The target is eukaryotic 40S ribosomal protein S16: MSAVQTFGKKKTATAVAHVTPGRGLIRLNGAPISLVEPALLRYKVYEPVLVVGSDKFANIDIRLRVKGGGHVSQLYALRQAIAKGVVAFYAKNEDAASALELKKTLIAYDRTLLVADPRRAEPKKFGGRGARARRQKSYR

The starting design is a helical minibinder of 84 residues: DELEERIRRAVAGSPENRARFEELMRLAERIKRVESAEEFYRIYERSYELVSLIMLADDELFDLGLALRERMQAEYERIAEEHQ

Predicted complex (target, then binder):
Amino acid sequence: MSAVQTFGKKKTATAVAHVTPGRGLIRLNGAPISLVEPALLRYKVYEPVLVVGSDKFANIDIRLRVKGGGHVSQLYALRQAIAKGVVAFYAKNEDAASALELKKTLIAYDRTLLVADPRRAEPKKFGGRGARARRQKSYR
Amino acid sequence: DELEERIRRAVAGSPENRARFEELMRLAERIKRVESAEEFYRIYERSYELVSLIMLADDELFDLGLALRERMQAEYERIAEEHQ
């Protein structure tokens, strides 16, 4: 099983999530999530886990760090990083159908959980003259 | 350059993060000579993992790693386009 990395962003706040196979441990800024204060902020960060069900997180560990922006912006960035992380983990390590179901559940709760990653401009396919299917570049 | 030197100093006290940074720099050189799509995406994925792990270490490395990530993303995108 391979690790995945996702980023969440809100205004100037940026969060990074590193999702690995594991046993349900979540750490924020180097500390267990259970030690994060205040408790209300901790609960808000935990929302994606509650929405998709804790059983989906039982086999993964999540390491988080957030910086920049204000308090509220950091919460939004963290929520986004976690939500994108679990979807990406299942897409890579299970199958597209499992990842799609998680995505649908999260979107039904709050679409902002899955707003586009700042790095969504992925590199174009390497070696693209054949793989790019040159025929499909005929627009304009 | 200045960003790379700052990172090197910031990871000097951590053998693990020093190793990650050195591997990242080797991959940044390797990707310039890559010939296959498979190797390109393998290097891209590993590079992204390494910089993310560095960013997780502490607040200083978070800022430095984010800057490095942005630079690498732009450079790797350019390399991919050159081989289109």
């Amino acid at each position: 099983m391979s690790a995945v990395q996702t980023f969440g962003k809100k205004k100037t706040a940026t969060a990074v999530a590193h999702v690995t196979p594991g046993r349900g441990l979540i750490r924020l800024n180097g500390a267990p999530i259970s030690l994060v204060e205040p408790a209300l902020l901790r609960y808000k960060v935990y929302e994606p886990v509650l929405v998709v069900g804790s059983d989906k997180f039982a086999n993964i560990d999540i390491r988080l760090r957030v910086k920049g922006g204000g308090h509220v912006s950091q919460l939004y960035a963290l929520r986004q990083a976690i939500a994108k992380g679990v979807v990406a983990f299942y897409a890579k390590n299970e199958d597209a159908a499992s990842a799609l179901e998680l995505k649908k559940t999260l979107i039904a709760y709050d679409r902002t959980l899955l707003v586009a990653d700042p790095r969504r401009a992925e590199p174009k396919k390497f070696g693209g003259r054949g793989a790019r299917a040159r025929r499909q570049k005929s627009y304009r | 350059d200045e960003l790379e030197e700052r990172i090197r100093r910031a990871v000097a006290g951590s053998p693990e993060n020093r190793a990650r940074f050195e591997e990242l720099m080797r991959l940044a050189e390797r990707i310039k000579r890559v010939e296959s799509a498979e190797e390109f995406y393998r290097i891209y994925e590993r590079s992204y993992e390494l910089v993310s792990l560095i960013m997780l270490a502490d607040d200083e490395l978070f800022d430095l790693g984010l800057a490095l990530r942005e630079r690498m993303q732009a450079e790797y995108e350019r390399i991919a386009e050159e081989h289109q």

The site lies on the target's β-strands, where Phe7, Thr14 and Val16 sit among the polar Gln5 and His18 and the basic Arg63, Arg65 and Lys67. The binder covers this surface with helix 3, helix 4 and the loop between them, and also reaches target Lys92 and the C-terminal tail around Pro123 and Phe126. All structures and binding effects are computed, not measured. Each step mutates the reference, meaning the best design so far.

The first step is F62M, in helix 4, where binder Phe62 rests against target Thr14, Val16, Arg65, Val66 and Lys67. In the prediction, the variant looks like a worse binder than the reference, and it is dropped. It cannot be placed reliably on the target. A flexible methionine probably covers this stretch of sheet less well than a flat, rigid ring.

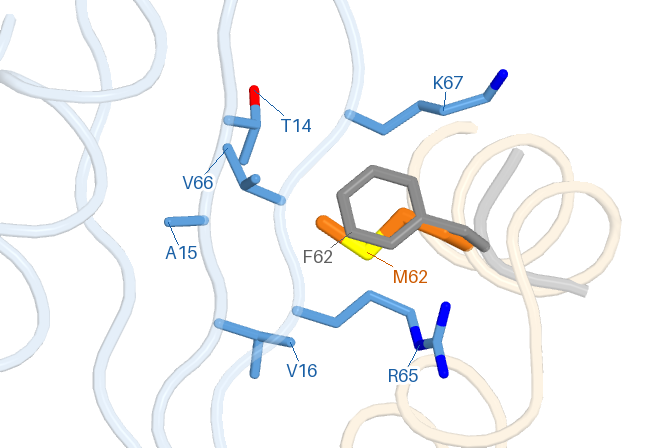
F62M beside target Thr14, Val16, Arg65 and Lys67, with the old side chain in gray, the new one in orange and target residues in blue. Each close-up shows one of several predicted models, with close polar atoms joined by dashes; the text counts only contacts that most of the models share.

L53S replaces a helix 3 leucine that lies against target His18. Predicted affinity is lowered relative to the reference, so the leucine stays. The variant's binding mode is uncertain, but serine may be too small to cover the histidine, and it also favors helices less.

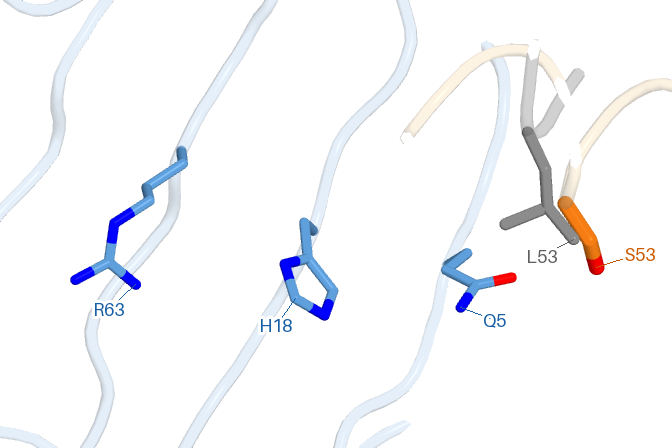
L53S with target Gln5, His18 and Arg63.

S52V alters the neighboring binder residue, which contacts target Gln5. The mutation is computed to enhance affinity and enters the reference. Val52 keeps Gln5 and adds target Phe7 and Val16, suggesting that its methyl groups fill nonpolar space that serine leaves open. Elsewhere, binder Glu49 gains a hydrogen bond to target His18, while binder Tyr41 loses one to the backbone of target Lys124.

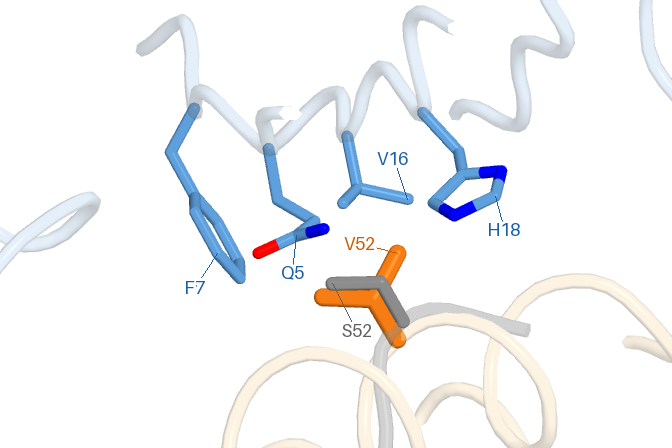
S52V with target Gln5, Phe7, Val16 and His18.

E45W replaces a helix 3 glutamate that only grazes target Lys92 in the current reference. The modelled variant looks like neither a better nor a worse binder and is not kept. Trp45 just brushes target Gln5, so its large ring apparently finds little surface to bury.

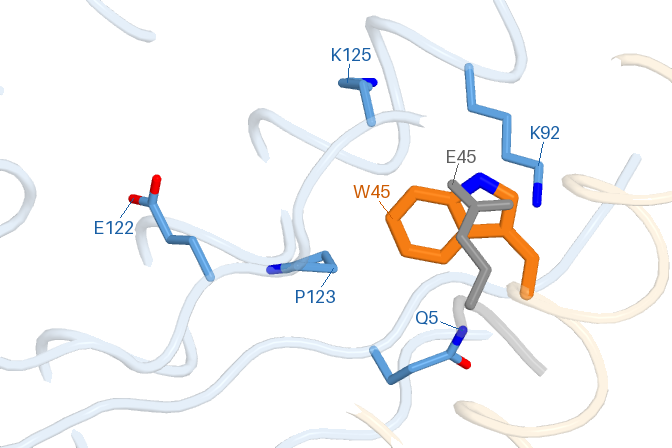
E45W near target Gln5, Lys92 and Glu122.

L56E falls near the end of helix 3. Binder Leu56 nestles among target Val16, His18, Arg63, Leu64 and Arg65, and its backbone hydrogen-bonds to Arg65. Predicted affinity is sharply lowered, and the mutation is rejected. No dependable complex emerges. Despite the nearby arginines, this spot seems to need nonpolar packing, and burying a carboxylate would be costly.

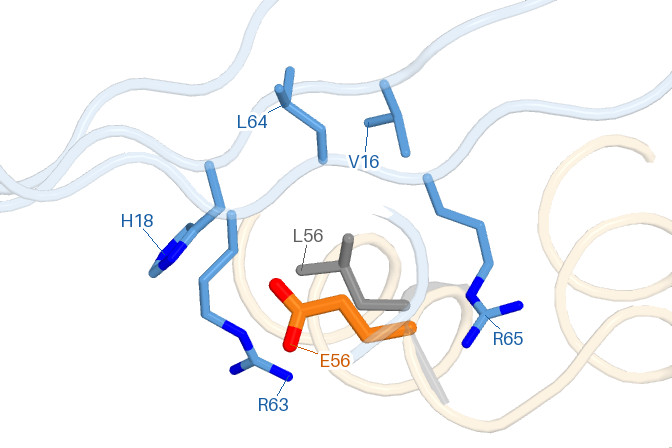
L56E, overlaid on the reference pose, with target Val16, His18, Arg63 and Arg65.

A37M/D59E/Q73A/I79F changes several binder sites together. Ala37 in helix 3 contacts target Phe126, and the loop residue Asp59 forms a salt bridge with target Arg65 and leans on Lys67. In helix 4, Gln73 skims target Arg119 and Arg120, and Ile79 skims target Phe126. The combination is predicted to reduce affinity and is discarded. Its placement is unresolved, and no single mutation can be blamed.

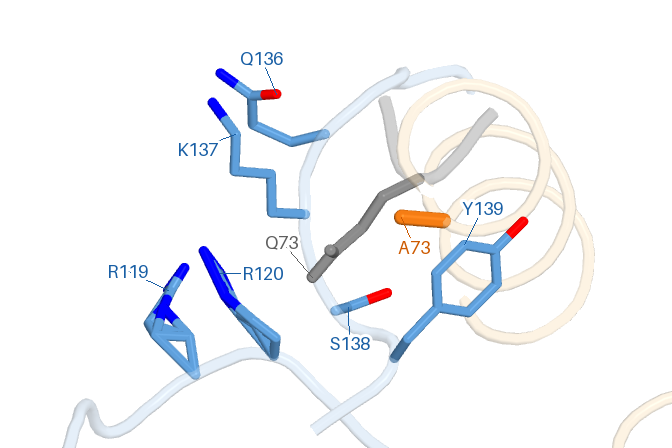
Q73A with target Arg119, Arg120 and Gln136 through Tyr139.

R69H changes a helix 4 arginine lying against target Phe7. The computed variant looks like a better binder and becomes the reference. His69 retains the Phe7 contact, and binder Phe40 and Glu77 now meet target Pro123. The imidazole may suit the aromatic ring, and shedding a positive charge may help against so basic a target.

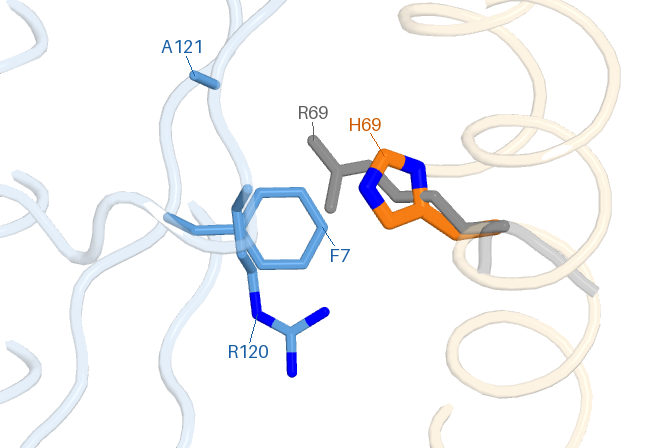
R69H with target Phe7, Arg120 and Ala121.

L56F returns to the binder leucine seated among target Val16, His18 and Arg63 through Arg65. Expected affinity is lowered, and the reference stands. Phe56 keeps these partners and the backbone hydrogen bond. Binder Leu66 gains contact with target Phe7, and binder Arg20 moves away from the like-charged target Arg63. However, binder Met55 loses target Val16, and binder Tyr41 loses its hydrogen bond to the backbone of target Phe126. The bulkier ring may disturb the surrounding fit.

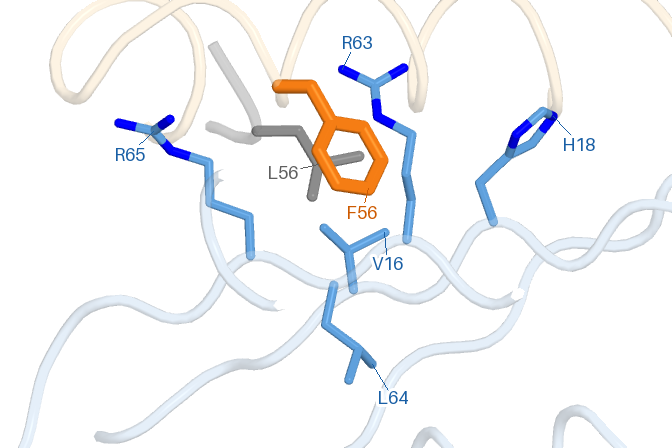
L56F with target Val16, His18, Arg63, Leu64 and Arg65.

A80M lengthens a residue late in helix 4 that touches target Phe126. It is modelled as an affinity-reducing change and is set aside. Met80 still meets Phe126, but the binder shifts: its Val34 leaves that ring, and its Phe40 and Tyr44 leave target Pro123. The longer side chain plausibly crowds the tail.

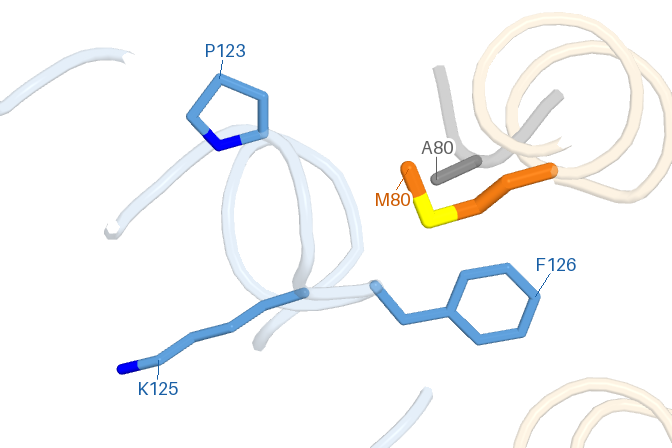
A80M with target Pro123, Lys125 and Phe126.

Q73Y replaces a helix 4 glutamine that now hydrogen-bonds to the backbone of target Ala121. The variant is predicted to bind about as well as the reference and is not adopted. Tyr73 hydrogen-bonds to the target backbone at Pro118 and Arg120 and lies along Arg119 and Arg120. These contacts may simply compensate for the one given up.

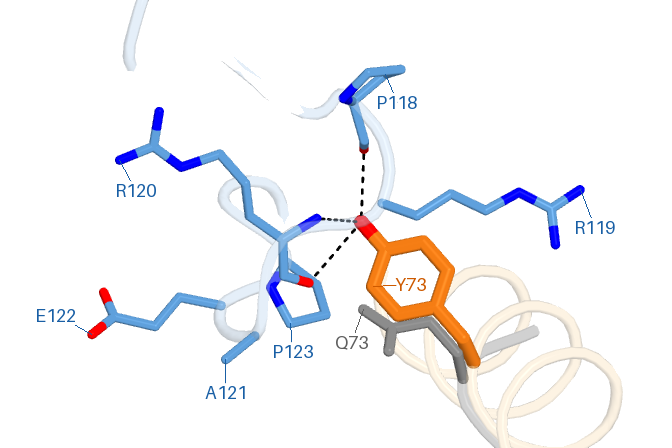
Q73Y beside target Pro118 through Pro123.

L66I swaps a helix 4 leucine, in only light contact with target Phe7 and Thr14, for its isomer. Computed affinity falls steeply, and leucine is retained. The variant has no well-defined position on the target, and such faint contacts do not explain so large a loss. A β-branched side chain might disrupt the helix or its packing within the binder.

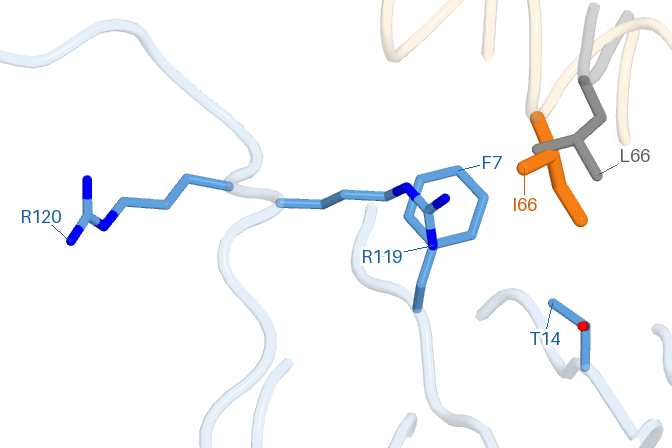
L66I with target Phe7, Thr14, Arg119 and Arg120.

Y44N removes a helix 3 ring that rests on target Glu122 and Pro123. The mutation is predicted to be affinity-neutral and is not carried forward. Asn44 has no lasting target contact, and the binder shifts, parting its Val34 and Ala37 from target Phe126 and its Phe40 from target Pro123. These tail contacts therefore appear to contribute little.

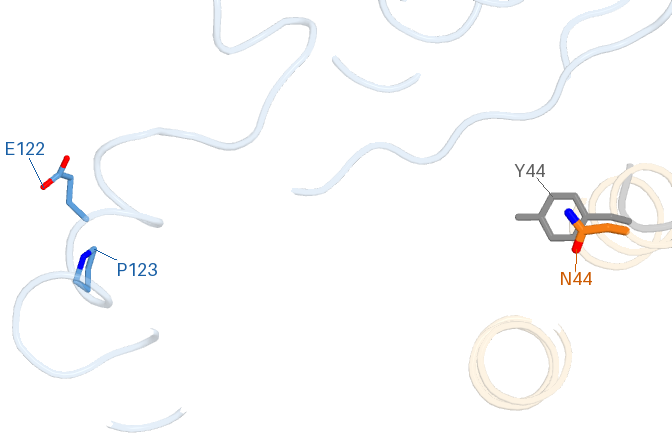
Y44N with target Glu122 and Pro123.

Y48N makes the same substitution a turn further along helix 3, where the tyrosine contacts target Gln5 and Phe7. The modelled variant looks like a better binder and becomes the reference. Asn48 keeps only Gln5, and binder Glu77 loses target Pro123. The contacts do not account for the gain, though a smaller residue might let the helix settle more easily.

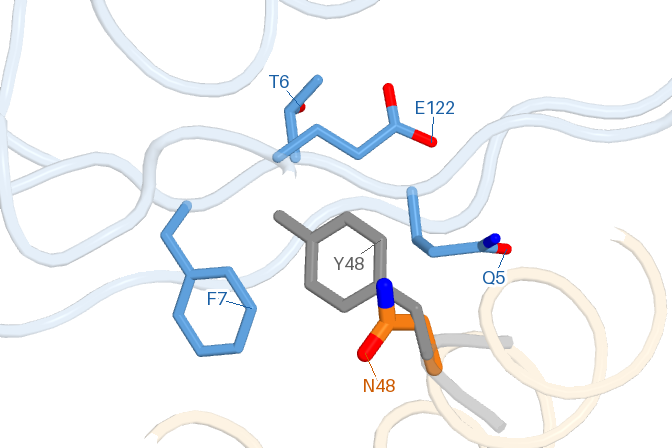
Y48N with target Gln5, Thr6, Phe7 and Glu122.

Q84V alters the binder's C-terminal residue, which lies against target Lys125, Gly127, Gly128 and Ala131. Predicted affinity is lowered, so glutamine remains. Val84 makes no persistent contact, binder Val34 and Ala37 lose target Phe126, and binder Phe40 loses target Pro123. Those same secondary losses are tolerated with Y44N, so removal of the polar glutamine itself may matter more.

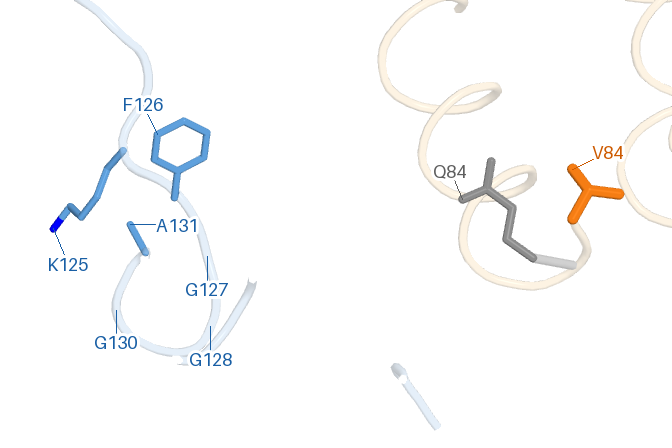
Q84V with target Lys125, Phe126, Gly127, Gly128 and Ala131.

L68M changes a helix 4 residue with no consistent target contact. In the prediction, the variant looks neither better nor worse, and the reference is unchanged. Met68 also stays out of the interface, which probably explains why this conservative swap is tolerated.

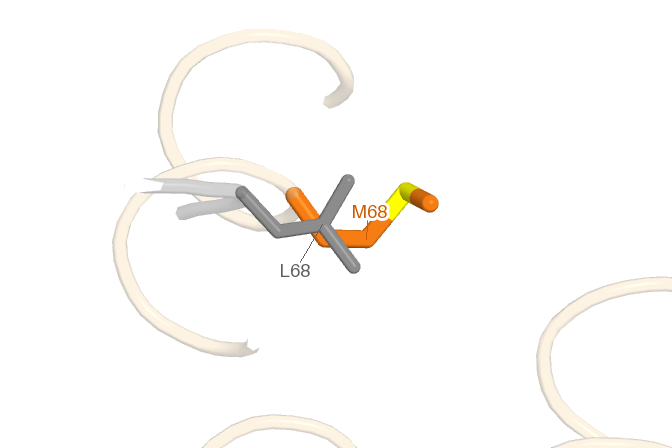
L68M, with no target residue near enough to be drawn.

E45D shortens the helix 3 glutamate, which at this stage forms a salt bridge with target Lys92. Computed affinity is neither raised nor lowered, and the variant is not taken up. Asp45 instead makes a backbone hydrogen bond with target Gln5, perhaps an even trade of polar contacts.

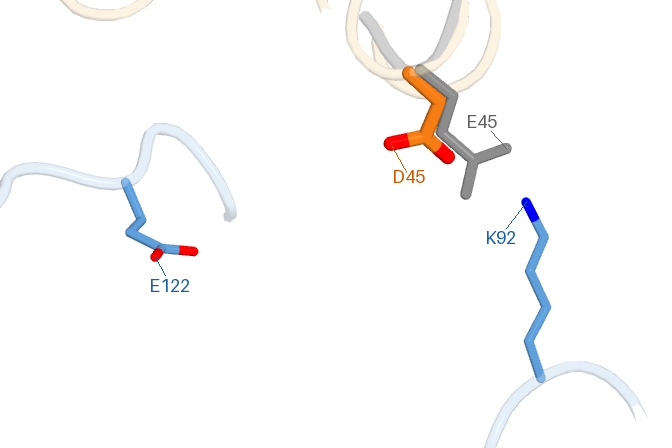
E45D with target Lys92 and Glu122.

E70D shortens a helix 4 glutamate that has no stable partner on the target. It is modelled as affinity-neutral and is left out. Asp70 finds no partner either, and with the charge preserved, the target presumably encounters much the same surface.

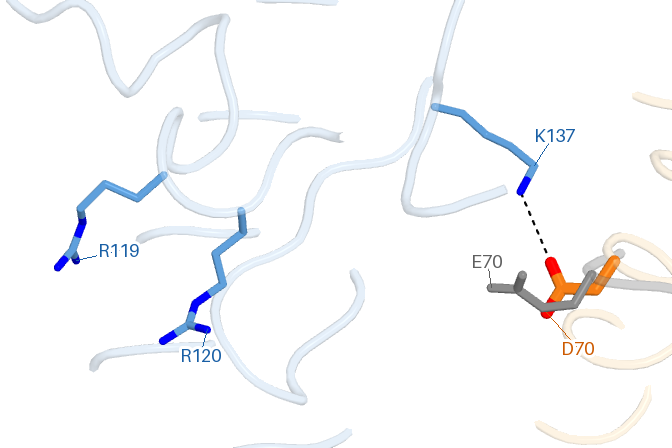
E70D with target Arg119, Arg120 and Lys137.

R30E/Y44R/E45D/L68M spans helices 2, 3 and 4. Binder Arg30 and Leu68 lack regular target contacts, binder Tyr44 rests on target Glu122 and Pro123, and binder Glu45 pairs with target Lys92. The combination is predicted to enhance affinity and becomes the reference. Asp45 holds the Lys92 salt bridge, the other new residues do not engage the target consistently, and binder Phe40 loses target Pro123. The contacts offer no explanation. E45D and L68M are each neutral alone, so the gain may come from R30E, Y44R or the mutations acting together.

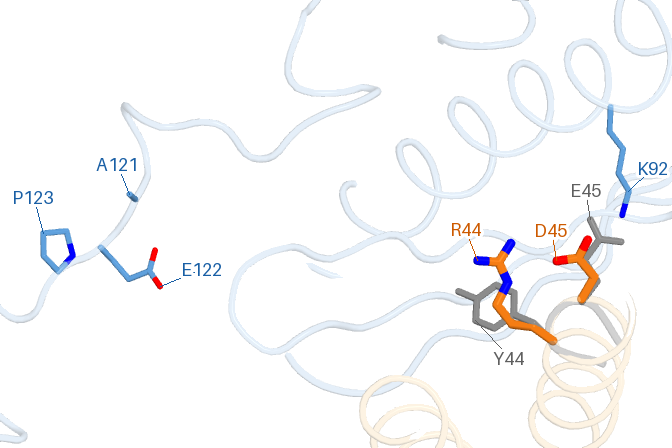
Y44R/E45D with target Lys92, Ala121, Glu122 and Pro123.

The best design overall carries R30E/Y44R/E45D/Y48N/S52V/L68M/R69H: DELEERIRRAVAGSPENRARFEELMRLAEEIKRVESAEEFYRIRDRSNELVVLIMLADDELFDLGLAMHERMQAEYERIAEEHQ

It is predicted to bind far better than the starting design, and its interface is modelled with confidence.

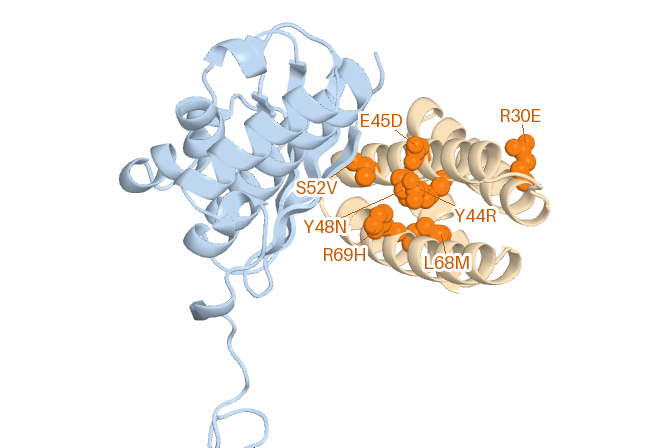
The final complex, with the target in pale blue, the binder in pale orange and side chains that differ from the start as orange spheres.

For this target, the predictions favor closely fitted nonpolar packing on the β-strands. The binder supplies it through leucine at 56 against target His18 and Arg63 through Arg65, an aromatic ring at 62 over target Thr14 and Val16, and a small hydrophobe at 52 reaching target Phe7 and Val16. Leucine is preferred at binder positions 53 and 66, histidine over arginine at 69, and asparagine over tyrosine at 48. Binder Met55 adds packing, and an acidic rim surrounds the core: binder Asp45, Asp59 and Asp63 pair with target Lys92, Arg65 and Lys67, respectively, and binder Glu49 hydrogen-bonds to target His18. No step shows these supporting contacts to be essential.

The predictions most strongly disfavor glutamate at binder position 56 and isoleucine at 66. They also disfavor phenylalanine at 56, methionine at 62 and serine at 53. Contacts with the target's tail appear largely dispensable and are absent from the final interface, although extra bulk at binder position 80 and valine at 84 both lower predicted affinity.